# A nanobody interface with a Pseudomonadota cytoplasmic protein

The starting design was a nanobody (VHH) with this sequence: QLQLVESGGGLVQAGGSMRLSCAASRNIKYLETGWHRQAPGKQRELVAKIIIGMPNYADSVKGRFTISRDNTKNTVYLQMNSLKVEDTAVYYCAAYDLDTNEVYWGQGTQVTVSS

Its target was a cytoplasmic protein from Pseudomonadota: MSQKFASMDELFEALSHSAFRSKFRLSYADRTYAETRNDELLKKHAKEILHDRIGSANPKNDGKQTPYKGHPIFTAQHATGCCCRGCLYKWHGIDKGRELTEEELNTLSDVILEWIHRDLQKPTPKKRVRKGETLDLFDQD

This is the structural model for those sequences.
């Protein structure tokens, strides 16, 4: 559990009161992928993303480390306040200016997976119809 | 600055298989990479893309084509099985940098499927 909240339920209750955090939903494509992958693989990728992109003491691109779409983990990071060091401080009580510990990577990746699992319990969003006949470079629902 | 170089195209009989490769000049771990194709007189269309283990396919190729990636070789692959004449096109490797919103294209490789 994070240093700021006693339980996963307390964290998610707090997140539900944020207009910004509570609006995130997995796209149809993201849900399709997430439903077909085991948690071990998703957690491995979440830890890698956290380590590689925001884990250093001074990550590059302050406040813009995490894309808003393209992968279910990215969406989950924004929804849970795991998207930048400022958000980690605000939502998880993790100090800026130092490298994330292995324990923090494990805890934050569990939060990310929990958000994904909770979102999968909600009604499936409408599939955005895209045919290979239309030029769309890297379209996301 | 990212260079993408396709290889593996050519002539193949309908029902056959072909594998395209795309060598990237730098690490592609956090790039969305994939393949587009353009048949004569048609608009360029997405065929397949992949990021962090998550592939997506156009409906017209689902079940027949498989995209994969080897990050240690900075290479993206497209395995094309059960090829049809309508798969005939120039196939372009593409990469999208989610941090900068820049798109990079290869020069293209011709795939010709004969009946």
């Amino acid at each position: 559990m994070s240093q700021k909240f006693a339980s996963m339920d307390e964290l998610f209750e707090a997140l539900s009161h944020s207009a910004f955090r509570s609006k995130f939903r997995l796209s149809y494509a993201d849900r399709t992928y997430a439903e077909t992958r085991n948690d071990e693989l998703l957690k491995k990728h979440a830890k890698e993303i956290l380590h590689d992109r925001i884990g250093s003491a001074n990550p590059k691109n302050d406040g813009k480390q995490t894309p808003y779409k393209g992968h279910p983990i990215f969406t989950a990071q924004h929804a849970t306040g795991c998207c930048c060091r400022g958000c980690l401080y605000k939502w998880h009580g993790i100090d800026k200016g130092r490298e994330l510990t292995e324990e923090e990577l494990n805890t934050l990746s569990d939060v990310i997976l929990e958000w994904i699992h909770r979102d999968l319990q909600k009604p499936t969003p409408k599939k955005r119809v895209r045919k290979g006949e239309t030029l769309d470079l890297f379209d996301q629902d | 600055q990212l260079q993408l170089v396709e290889s593996g195209g050519g002539l193949v009989q309908a029902g056959g298989s072909m594998r395209l490769s795309c060598a990237a000049s730098r690490n592609i771990k956090y790039l969305e990479t994939g393949w587009h194709r353009q048949a004569p007189g048609k608009q360029r269309e997405l065929v397949a893309k992949i990021i962090i283990g998550m592939p997506n396919y156009a409906d017209s190729v689902k079940g027949r084509f498989t995209i994969s990636r080897d990050n240690t070789k900075n290479t993206v692959y497209l395995q094309m099985n059960s090829l049809k004449v309508e798969d005939t096109a120039v196939y372009y490797c593409a990469a999208y940098d989610l941090d900068t919103n820049e798109v990079y294209w290869g020069q293209g490789t011709q795939v010709t499927v004969s009946s």

The binder's CDR1 and CDR2 loops lay against a largely helical target surface that included Tyr33, Ile49, Asp52 and Phe74. CDR3 reached target Arg53 and Pro67, while residues from all three loops and the framework gathered around a target loop carrying Leu137 and Phe138.

All structures were modelled, and binding effects were judged by a computed interface score rather than measured. Each mutant was made from the baseline, the best design up to that point. Swaps always refer to the binder, and numbering is sequential along each chain, not by an antibody scheme.

## The helical face and the CDR loops

Ile52Lys, in CDR2, was predicted to be severely damaging. The isoleucine had nestled among target His45, Ile49, His71 and Phe74, with a backbone hydrogen bond to His71. The mutant could not be placed reliably, plausibly because burying a charge among these side chains is costly.

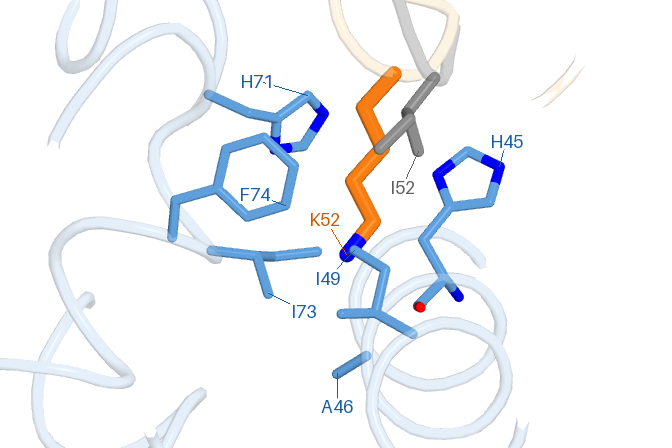
Ile52Lys overlaid on the baseline pose near target His45, Ile49, His71 and Phe74, with the old side chain gray, the new one orange and target residues blue. Here and below, any dashes link polar atoms that lie close in one sampled model; the text goes by what most predictions agree on, which may be fewer bonds.

With Tyr30Asp + Glu32Tyr in CDR1, computed binding went down sharply. Binder Tyr30 had rested against target Ile49, Asp52 and Arg53, hydrogen-bonding to Asp52 and the Glu48 backbone, while binder Glu32 had touched target Phe138. No dependable pose emerged. An aspartate might be repelled by the target's acids, but either swap could have been responsible.

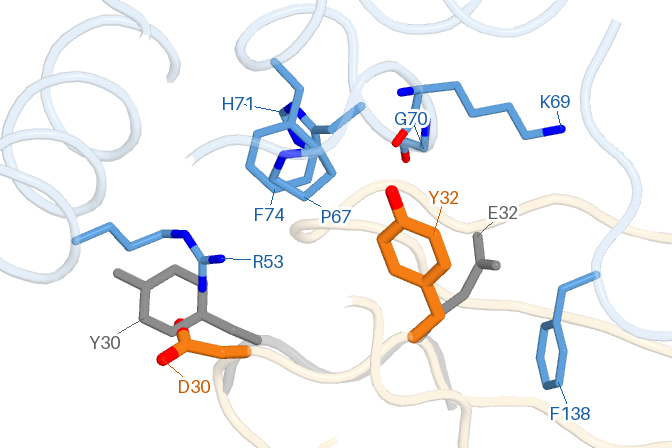
Tyr30Asp + Glu32Tyr overlaid on the baseline pose, with target Arg53, His71, Phe74 and Phe138.

Ala95Trp, at the base of CDR3, was far inferior by the score. The alanine had only grazed target Phe138, and the mutant's placement was uncertain. So slight a contact does not explain the loss, though tryptophan may have lacked room.

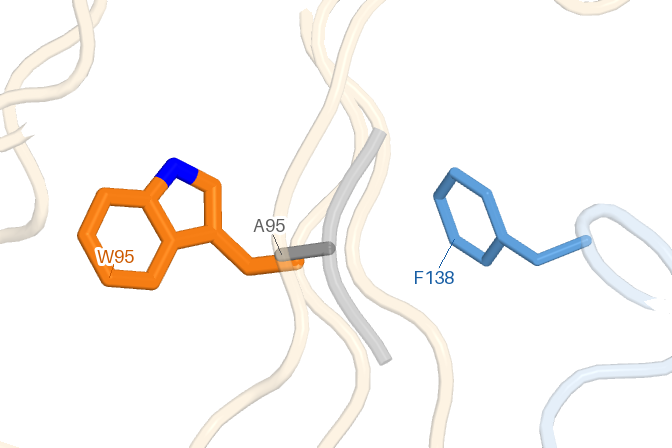
Ala95Trp beside target Phe138.

The CDR2 pair Ile52Asp + Met54Leu made predicted binding much weaker and left no trustworthy pose. Binder Met54 had spread across target Ala29, Asp30, Tyr33, His71 and Pro72. Another charge at the greasy site of binder Ile52 was a likely cause, although leucine's share could not be separated.

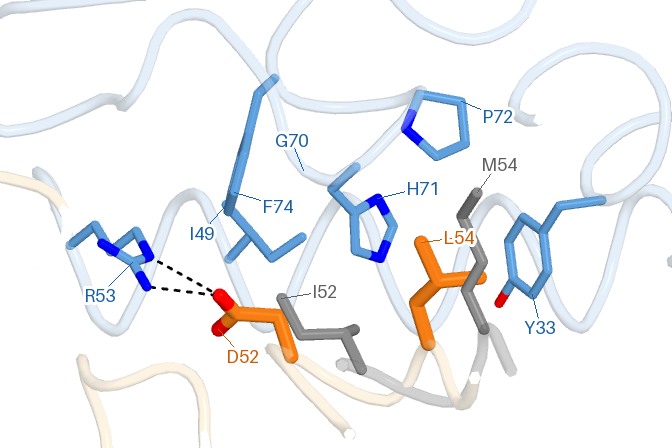
Ile52Asp + Met54Leu among target Tyr33, Ile49, His71, Pro72 and Phe74.

Met54Arg + Leu98Val, spanning CDR2 and CDR3, was predicted to destabilize the complex. Arginine formed a salt bridge with target Asp30 and still met Tyr33 and His71, but gave up Ala29 and Pro72. The shorter valine kept target Pro67 and lost Phe74. Binder Tyr30 and Val103 also lost their respective packing against target Ile49 and Leu137. The new ion pair apparently did not repay these losses.

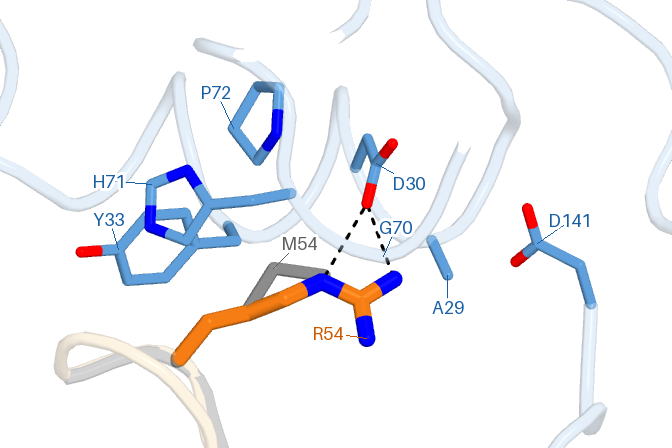
Met54Arg with target Ala29, Asp30, Tyr33, His71 and Pro72.

Ala95Val sent computed binding steeply down, with no reliable placement. Alanine's faint touch on target Phe138 again offered little explanation. Since valine and tryptophan fared alike, this position may need a small side chain to preserve the shape of CDR3.

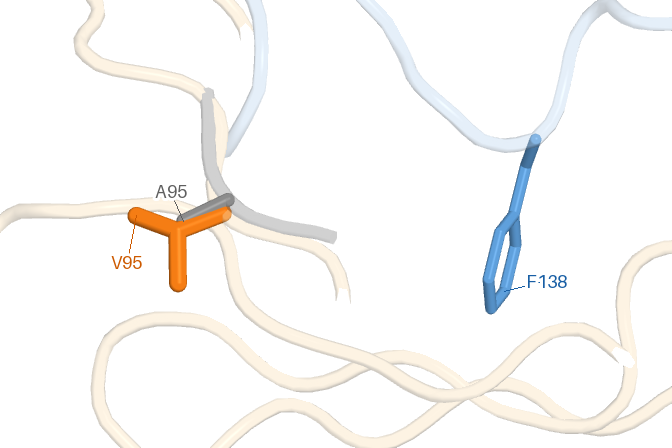
Ala95Val near target Phe138.

For Tyr30Arg, predicted binding was far weaker. Arginine could in principle pair with target Glu48 or Asp52, yet no convincing pose was found. Tyrosine probably suited this site because it combined a flat packing surface with hydrogen bonding.

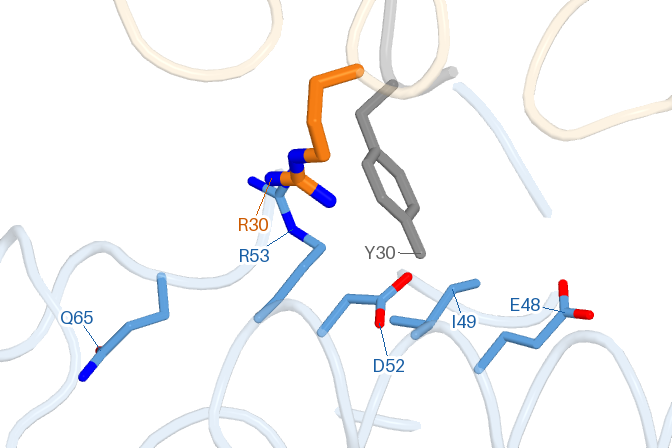
Tyr30Arg overlaid on the baseline pose beside target Glu48, Ile49, Asp52 and Arg53.

Lys49Ile, in CDR2, was predicted to be highly damaging. The lysine had leaned on target Phe138, a seemingly good partner for isoleucine, but the mutant's position was unresolved. Lysine's reach or charge may have mattered more than hydrophobicity.

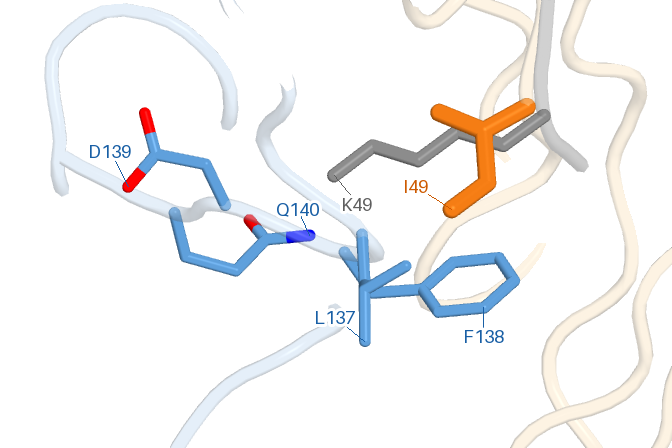
Lys49Ile overlaid on the baseline pose near target Leu137, Phe138, Asp139 and Gln140.

Tyr30Val + Ile52Pro was greatly inferior by the score and had no credible pose. Both original residues had pressed against target Ile49. Valine lacks tyrosine's ring and hydroxyl, and proline constrains a backbone that had hydrogen-bonded to target His71, so either could have done harm.

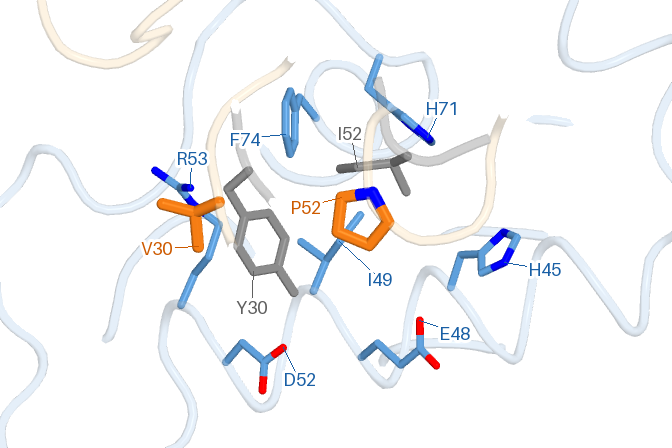
Tyr30Val + Ile52Pro with target His45, Ile49, Asp52, His71 and Phe74.

Computed binding fell heavily with Lys29Asn in CDR1. The lysine had made salt bridges to target Glu48 and Asp52, and the mutant could not be positioned with confidence. Short, neutral asparagine presumably could not replace that attraction.

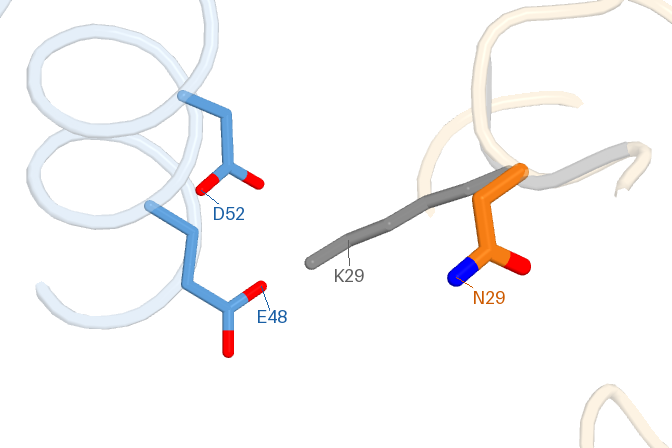
Lys29Asn overlaid on the baseline pose opposite target Glu48 and Asp52.

## The Leu137–Phe138 loop and the edges of the helical face

Lys49Ser was predicted to destabilize the complex severely. It removed the long side chain lying against target Phe138 and left the pose undetermined. Neither a small polar residue nor a branched greasy one had replaced this lysine, again suggesting a need for length or charge.

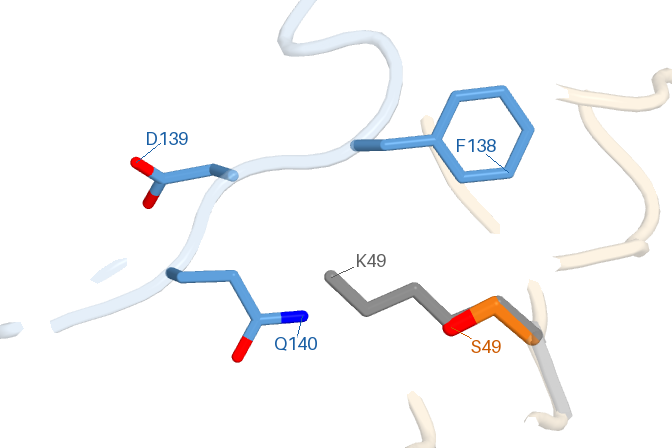
Lys49Ser overlaid on the baseline pose near target Phe138, Asp139 and Gln140.

Glu32Thr was predicted to be advantageous, and this mutant became the baseline. Threonine met target Leu137 where glutamate had met Phe138. Binder Lys49 moved from target Phe138 to Leu137 and hydrogen-bonded to the backbone of target Asp136, a residue that binder Leu46 now touched. Binder His36 lost its hydrogen bond to the target Leu137 backbone, and binder Met54 lost target Pro72. Removing an acid from beside hydrophobic side chains may have outweighed those losses.

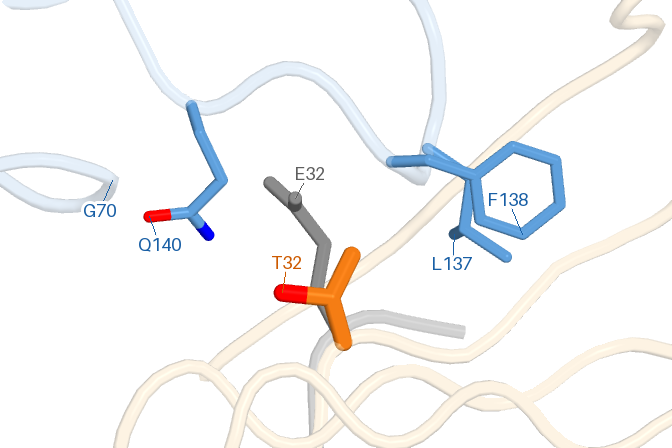
Glu32Thr with target Gly70, Leu137, Phe138 and Gln140.

Gly53Gln + Asp99Leu, in CDR2 and CDR3, was predicted to be tolerated, scoring about level with the baseline, and was not kept. Glycine's backbone hydrogen bond to target Tyr33 gave way to glutamine packing against target His45. Aspartate's salt bridge with target Arg53 was exchanged for leucine contacts with target Gln65, Thr66 and Pro67, and binder Met54 left target Asp30. Gains and losses seemed to cancel.

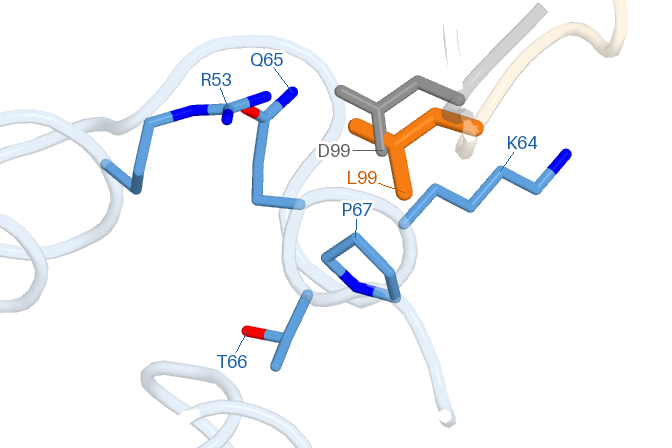
Asp99Leu beside target Arg53, Gln65, Thr66 and Pro67.

With Ile51Leu in CDR2, predicted binding was stronger, and the swap joined the baseline. The isoleucine had by then only brushed target Gly70, His71 and Phe74, whereas leucine settled against Gly70. Moving the branch point outward probably improved the fit against the backbone that glycine leaves exposed.

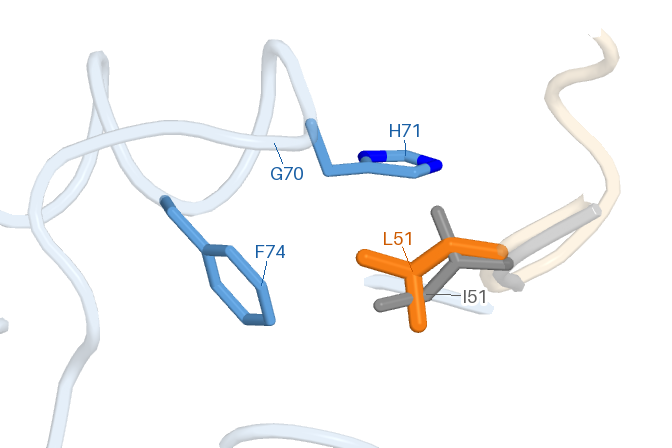
Ile51Leu near target Gly70, His71 and Phe74.

Thr32Ile + Val103Gly, in CDR1 and CDR3, made computed binding go up, and both swaps were carried forward. Binder position 32 switched from target Leu137 to Phe138, while position 103 gave up Phe138 and only skimmed Leu137. The pose shifted: binder His36 regained its hydrogen bond to the target Leu137 backbone and, with binder Leu46, closed against Phe138. Leu46 lost target Leu135 and Asp136, and binder Lys49 lost its bond to Asp136. The target's aromatic ring may have found a snugger seat, but neither swap can be credited alone.

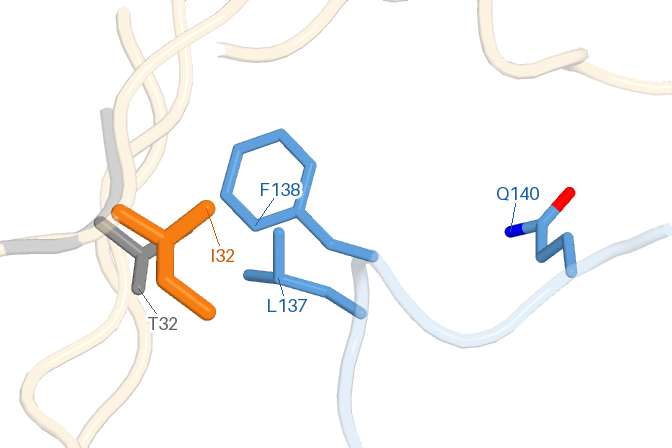
Thr32Ile with target Leu137, Phe138 and Gln140.

Ile52Tyr + Tyr96Asn, in CDR2 and CDR3, was far inferior by the score. The new tyrosine hydrogen-bonded to target Asp52 and made backbone hydrogen bonds with His45 and His71. It packed against target Glu48 and Ile49 but no longer Phe74. Binder Tyr30 lost both its hydrogen bonds, and binder Lys29 its salt bridge to target Glu48. At position 96, asparagine kept target Phe138 but lost Asp136 and Leu137. Despite some new contacts elsewhere, disturbance of CDR1, thinner packing on the target loop, or both probably dominated.

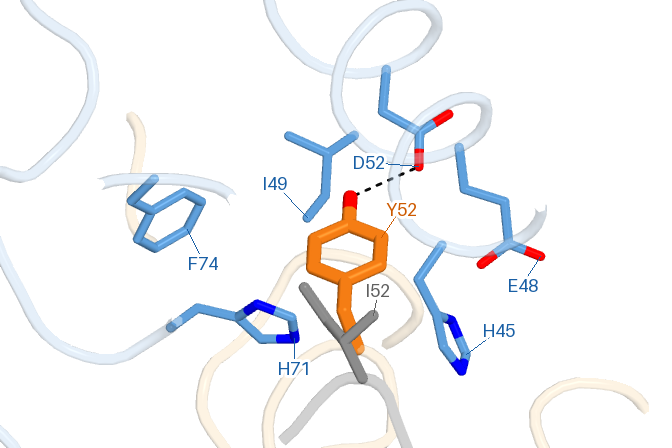
Ile52Tyr among target His45, Glu48, Ile49, Asp52, His71 and Phe74.

## The whole interface

The best design carried Glu32Ile + Ile51Leu + Val103Gly. Its interface was modelled with confidence, and its predicted binding was far stronger than that of the start.

Its sequence was: QLQLVESGGGLVQAGGSMRLSCAASRNIKYLITGWHRQAPGKQRELVAKILIGMPNYADSVKGRFTISRDNTKNTVYLQMNSLKVEDTAVYYCAAYDLDTNEGYWGQGTQVTVSS

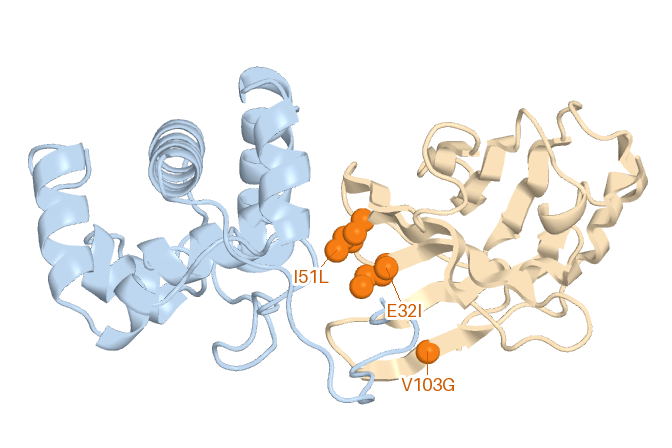
The final complex, with the target pale blue, the binder pale orange and side chains that differ from the start as orange spheres.

On the helical face, the predictions favored a positive binder Lys29 opposite target Glu48 and Asp52, an aromatic, hydrogen-bonding binder Tyr30, and an aliphatic binder Ile52 against target Ile49 and Phe74. Binder Leu51, Met54 and Leu98 supplied nonpolar packing around them.

Around target Leu137 and Phe138, they favored a largely hydrophobic cradle of binder Ile32, His36, Leu46, Ala94, Tyr96 and Trp105, along with the long Lys49 and a small Ala95. Gly103 was supported only in combination with Ile32.

They argued against a charge at binder position 52, an acid at 32, added bulk at 95, and the replacements tried for Lys29, Tyr30 and Lys49. Binder positions 53 and 99 appeared more forgiving, at least when changed together.